User: The target is the phosphate regulon transcriptional regulatory protein PhoB from Planctomycetota.

Target sequence: MSSPRSIVLLIEEEPVLREITAFRLELLGFEVVEKDNAAKASLWISSKLPNLVAIGHISDVDSIEFINRLSDDQRSNHIPVVYLSANSDLEEVQRAFNAGADEYLVTPYDPVVLEKKVVNLIAAAAEHTPE

Starting binder: MKERVRAVAERLRVLVEHDPTARELVEEFLRYVEEAQPSEEDLRRALRRFTRLLERMTAADPEIREALRAAQ

A model of the two together, with the target as the first chain:
């Protein structure tokens, strides 16, 4: 019986960045669920849970607001969140961490850094899973 | 299959050297092929996505497309 792959929910409206990021995560052995807006992501989460959320820019909801919703909900507040943003302002970074982001990567992100952060966050979350 | 894919990726590295984003993608794929020890199934899946991405990024450049066909 094979072990299930860890699932990354990737939320990013820009199709090239979304596909490149999914490619990189797939190379690490993750299953990637791609959504291009908050409404589709919310629908998927309503019945499923990922091992990590990676969220970039979307237009239907402020991404940091979406992160805050995940952190406020008992169903999802344990899921690590990586925010991918072109905004390098300290205020935005502080907003994201205050909302519950576990990592903030400025786009265009370094693929090595993304890979390390995602792997480490998923591994850390798995250590707290009861057997 | 791994040796064929590696050889094609090495050729693609040269063909895309002036496109930083495509070059980065090719380097990442080559590292995966060489270092991750993928199963044949995983390698085939990665190759399909890699092919689709590289063709889009290079505007279906005929030289790039021909090189990618050789990996199949």

All structures and mutation effects here come from computation, with no experimental measurement. What does Y32M do to the binder?

Expert: With Y32M, computed binding goes down sharply. Tyr32, on the binder's second helix, rests against the target's Leu27, and with methionine there the complex cannot be modelled reliably. A flexible chain probably covers this leucine less well than a broad ring.

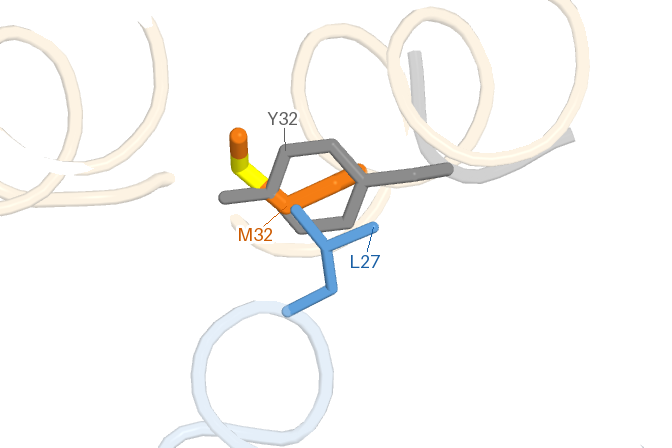
Y32M near the target's Leu27, with the old side chain in gray, the new one in orange and target residues in blue. Dashes in these pictures mark polar contacts in a single prediction; the text goes by what most predictions agree on, which may be fewer bonds.

User: What about R45D?

Expert: Computed binding goes down with R45D. Arg45, on the binder's third helix, lies near the target's Arg5, another positive charge. Aspartate might be expected to turn repulsion into attraction, but it makes no lasting contact with the target. The contacts do not explain the loss, and Arg45 stays.

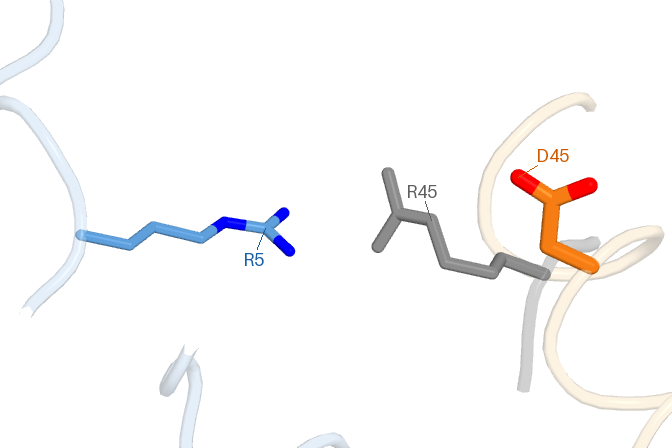
R45D beside the target's Arg5.

User: How does Y32L fare?

Expert: Y32L sends computed binding far down. Where the binder's Tyr32 lay against the target's Leu27, leucine leaves no dependable bound arrangement. Methionine and leucine are both hydrophobic, so this position seems to need something more, perhaps tyrosine's flat shape or its reach.

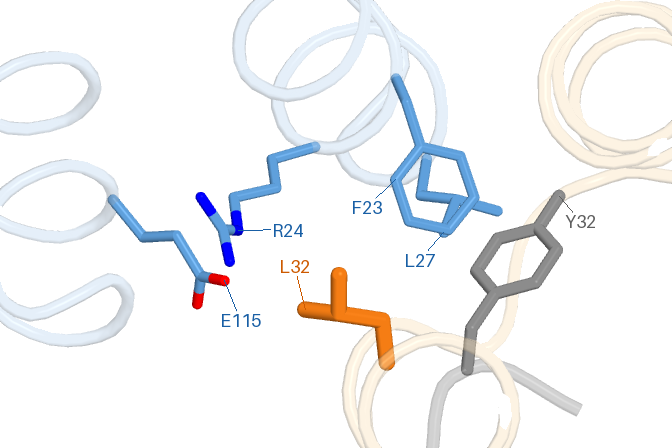
Y32L with the target's Phe23, Arg24, Leu27 and Glu115.

User: And R49D?

Expert: Computed binding goes down steeply with R49D. Arg49, on the binder's third helix, lies against the target's Phe23 and Glu26 and forms salt bridges with Glu26 and Glu34. With aspartate, the binder's placement becomes uncertain. A short, negative side chain would give up that packing and probably repel the glutamates.

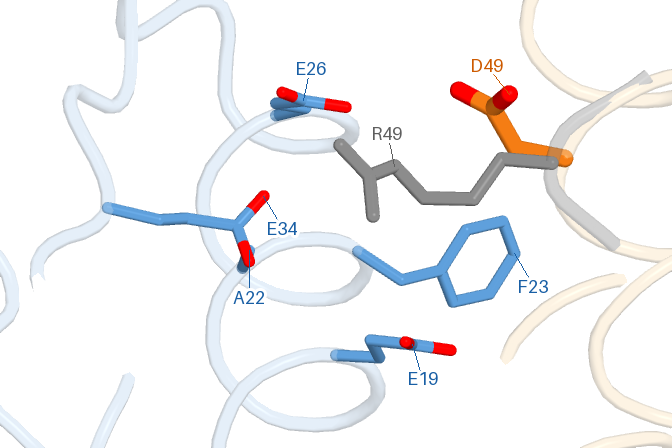
R49D among the target's Glu19, Ala22, Phe23, Glu26 and Glu34.

User: What happens with A46Y?

Expert: A46Y takes computed binding down a long way. Ala46, on the binder's third helix, only grazes the target's Phe23 and Leu27, and the tyrosine design yields no trustworthy complex. The ring is probably too large for the space available.

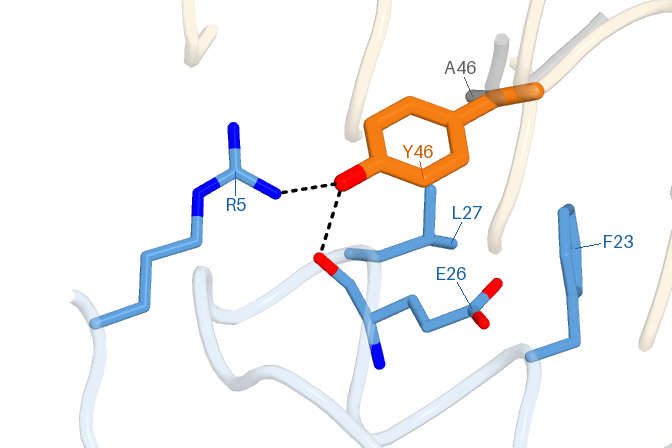
A46Y near the target's Arg5, Phe23, Glu26 and Leu27.

User: What does E28Y do?

Expert: Under E28Y, computed binding goes down heavily. Glu28, on the binder's second helix, lies along the target's Arg24 and pairs with its charge, though it is also near the target's negative Glu115. With tyrosine, no clear binding mode emerges. Losing the salt bridge likely outweighs any relief from that repulsion.

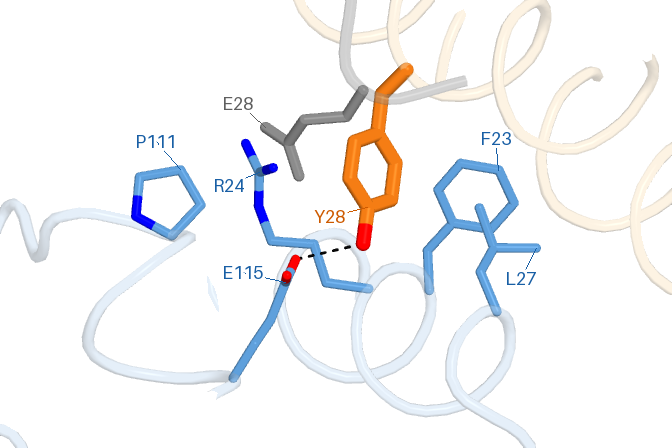
E28Y with the target's Phe23, Arg24, Leu27, Pro111 and Glu115.

User: How about E24W?

Expert: Computed binding goes far down with E24W. The binder's Glu24, on the second helix, also forms a salt bridge with the target's Arg24. The tryptophan design cannot be placed on the target with confidence, possibly because such a bulky ring does not fit here.

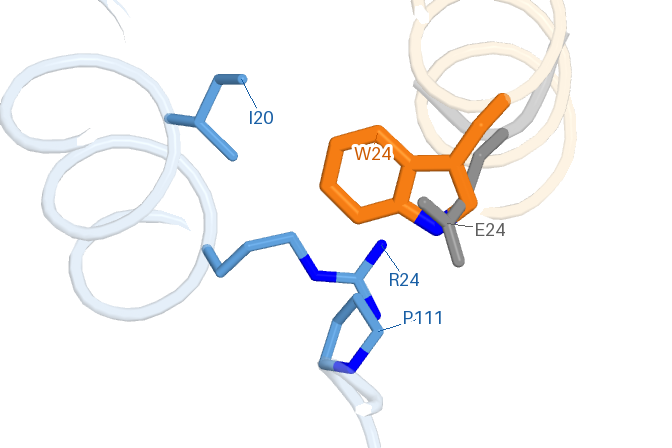
E24W near the target's Ile20, Arg24 and Pro111.

User: What comes of V14I?

Expert: V14I leaves computed binding about the same. The position is on the binder's first helix, and neither valine nor the slightly larger isoleucine keeps contact with the target. The starting binder remains the best design so far.

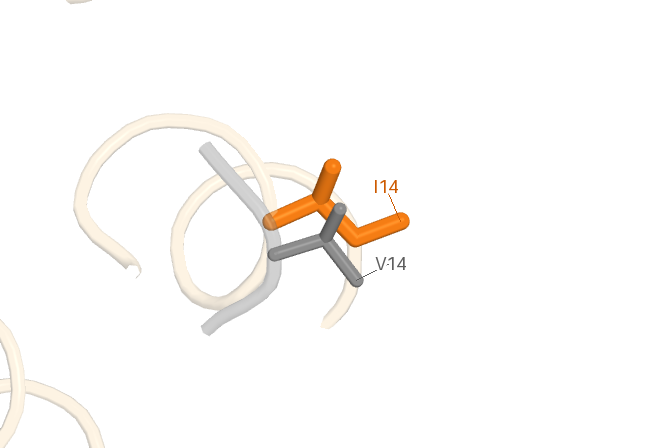
V14I, with no target residue close enough to draw.

User: And F50Y?

Expert: With F50Y, computed binding goes down sharply. Phe50, on the binder's third helix, sits against the target's Phe23, whereas the tyrosine design has no reliable bound structure. The only addition is a hydroxyl, which may crowd this nonpolar contact or be buried without a hydrogen-bond partner.

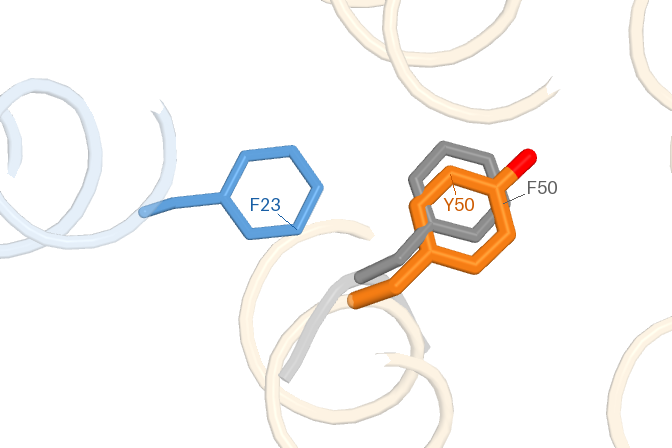
F50Y beside the target's Phe23.

User: How does R56T fare?

Expert: Computed binding goes up with R56T. Arg56, on the binder's third helix, forms a salt bridge with the target's Glu19, while threonine makes no persistent target contact. However, the binder's Arg52 now pairs with Glu19, and its Leu25 gains contact with the target's Ile20. The shorter side chain may let the helices settle better while a neighbor takes over the charge pairing. R56T is carried forward in the best design so far.

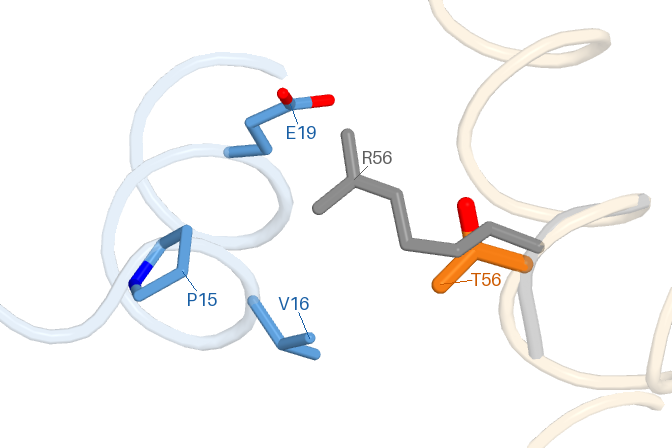
R56T near the target's Pro15, Val16 and Glu19.

User: What does D42Q do to that design?

Expert: D42Q brings computed binding down. Asp42, on the binder's third helix, forms a salt bridge with the target's Arg5, and neutral glutamine holds no contact in its place. The negative charge appears to matter, and Asp42 is kept.

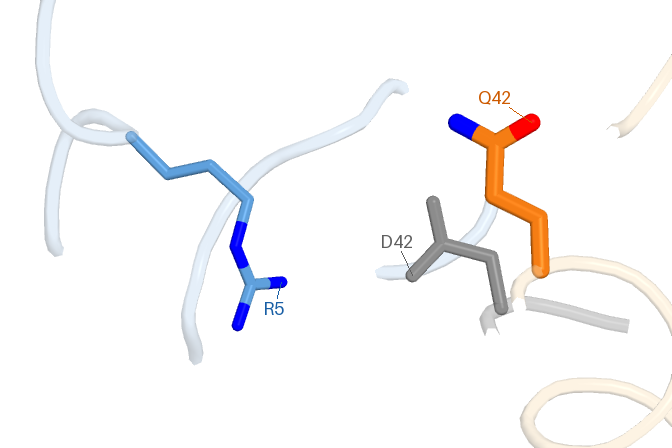
D42Q beside the target's Arg5.

User: What about R49M?

Expert: Computed binding goes down with R49M. Methionine lies against the target's Ala22, Phe23 and Glu26, but cannot reproduce arginine's salt bridges to Glu26 and Glu34. The binder's Arg45 picks up Glu26, while its Asp42 and Arg52 lose their bridges to the target's Arg5 and Glu19, respectively. Together with R49D, this suggests that the position needs positive charge as well as length. Arg49 stays.

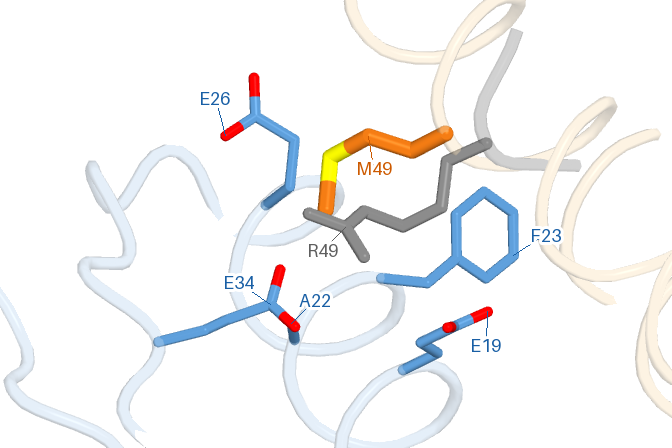
R49M among the target's Glu19, Ala22, Phe23, Glu26 and Glu34.

User: What happens with V8A?

Expert: V8A moves computed binding up. Neither valine nor alanine at this site on the binder's first helix has a lasting contact with the target, so the contacts do not account for the gain. The best design so far now carries V8A+R56T.

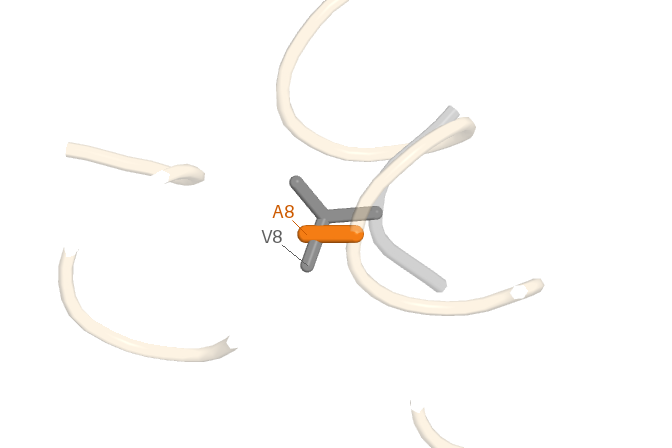
V8A, with no target residue near enough to show.

User: And A46I?

Expert: With A46I, computed binding goes up. Alanine only brushes the target's Phe23 and Leu27, whereas isoleucine nestles against its Glu26 and Leu27, although the binder's Arg49 loses a contact with the target's Ala22. A medium-sized hydrophobic side chain seems to fill a space that cannot take tyrosine. The best design so far becomes V8A+A46I+R56T.

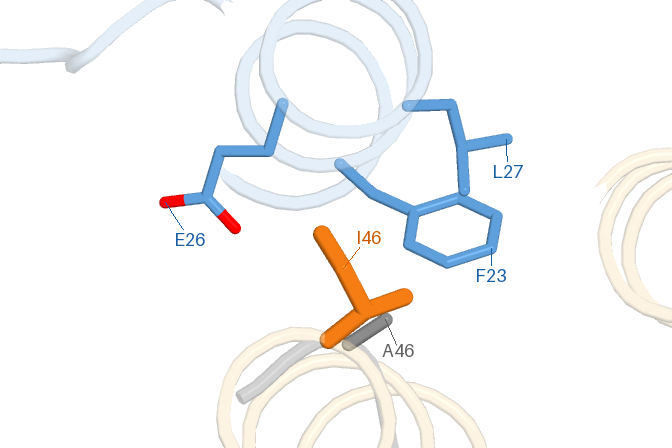
A46I with the target's Phe23, Glu26 and Leu27.

User: How about L54M?

Expert: Computed binding is essentially unchanged by L54M. Although the position is on the binder's third helix, neither leucine nor methionine engages the target consistently, and the two are similar in size and greasiness. Leu54 is retained.

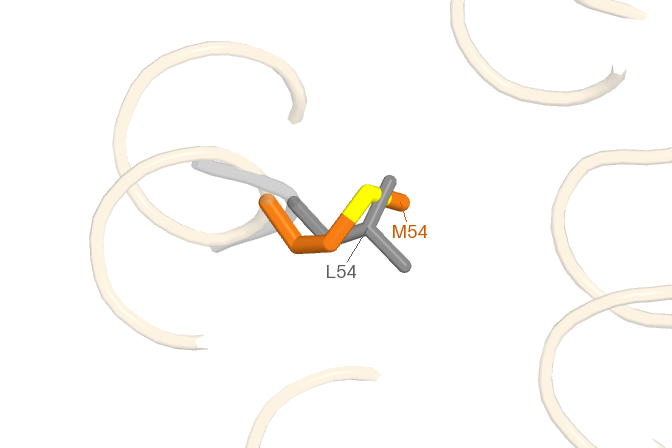
L54M, with no target residue within drawing distance.

User: What does E24Q do?

Expert: E24Q holds computed binding roughly level. The binder's salt bridge from Glu24 to the target's Arg24 gives way to glancing contacts with the target's Arg24 and Pro111. That bridge therefore looks dispensable, which points to bulk as the trouble with E24W. With nothing gained, Glu24 stays.

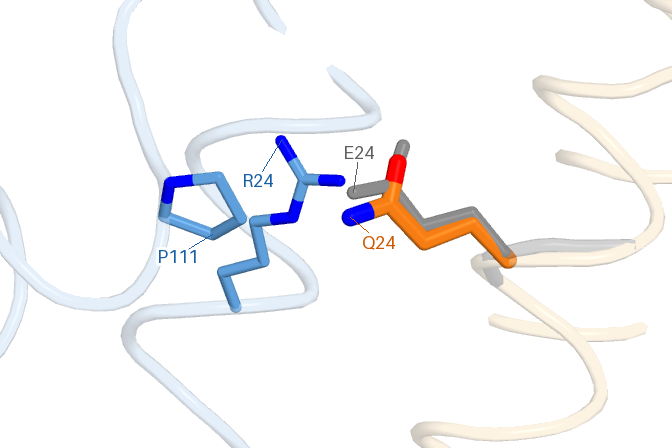
E24Q near the target's Arg24 and Pro111.

User: What comes of E28V?

Expert: Computed binding goes down steeply with E28V. Valine still touches the target's Arg24 and adds contact with its Leu27, but the salt bridge to Arg24 is gone. Both tyrosine and valine cost a great deal here, suggesting that nonpolar contact cannot replace the charge. The binder keeps Glu28.

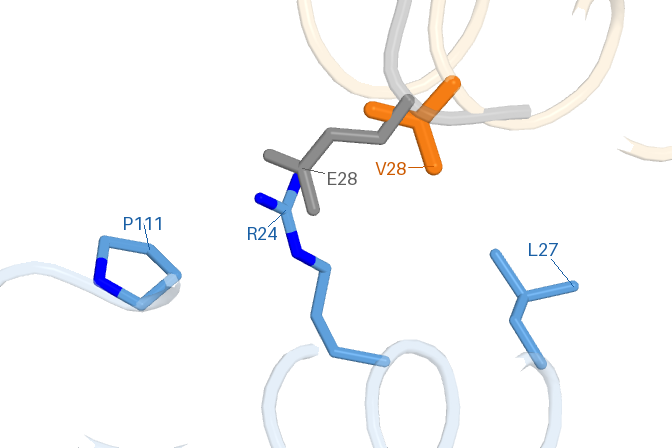
E28V with the target's Arg24, Leu27 and Pro111.

User: How does F50M fare?

Expert: F50M drives computed binding far down. Methionine meets the target's Phe23, as phenylalanine does, and the binder even adds contacts from Ile46 to that same ring and from Arg49 to the target's Ala22. The contacts alone do not explain the drop. Taken with F50Y, it suggests a need for a ring that is both aromatic and wholly nonpolar, and Phe50 remains.

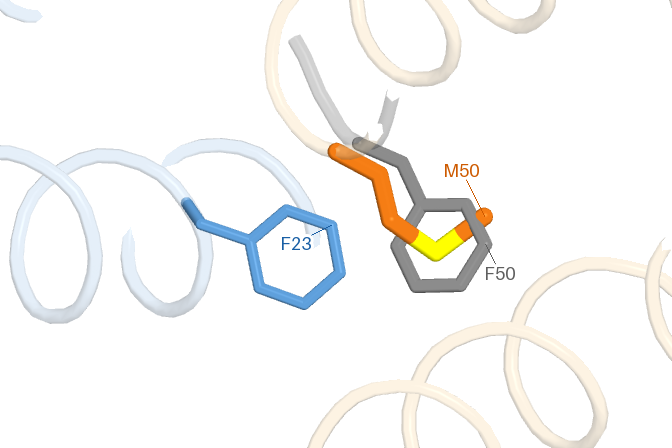
F50M beside the target's Phe23.

User: Which design is best overall?

Expert: It is V8A+A46I+R56T. Its computed binding is far above that of the starting binder, and its interface is predicted with confidence.

Final binder: MKERVRAAAERLRVLVEHDPTARELVEEFLRYVEEAQPSEEDLRRILRRFTRLLETMTAADPEIREALRAAQ

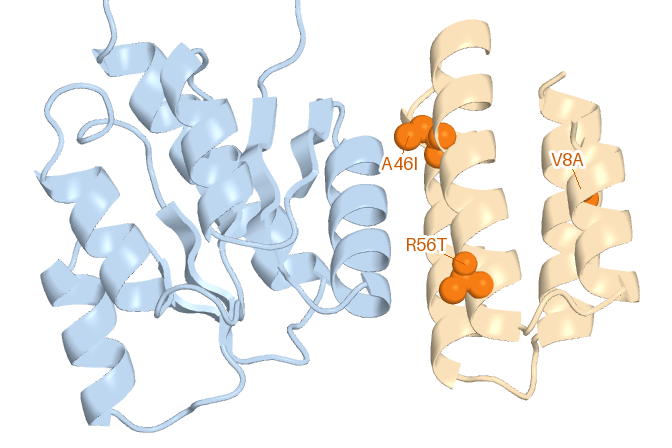
The whole final complex, with the target in pale blue, the binder in pale orange and the side chains changed by V8A+A46I+R56T as orange spheres.

User: What does this target want from a binder?

Expert: The predictions favor a hydrophobic face, built from the binder's second and third helices, over the target's Ile20, Phe23 and Leu27. The binder's Leu25, Phe29, Phe50 and Leu53 gather around Phe23, with the leucines also reaching Ile20, while its Tyr32 and Ile46 cover Leu27. Among the side chains tried, the preferences are tyrosine at 32, phenylalanine at 50 and a medium-sized branched one at 46. Positions 25, 29 and 53 are untested.

Around that patch, the predictions favor complementary charges. The binder's Glu28 pairs with the target's Arg24, its Asp42 with the target's Arg5, and its Arg49 with the target's Glu19, Glu26 and Glu34 in the final model. They also favor threonine at binder position 56, alanine at 8 and arginine over aspartate at 45, though direct contacts do not explain these preferences. Position 24 accepts glutamate or glutamine.

For predicted binding, the things to avoid in the binder are large rings at 24 and 46, loss of the rings at 32 and 50, a hydroxyl on the ring at 50, and loss of the charges at 28, 42 and 49.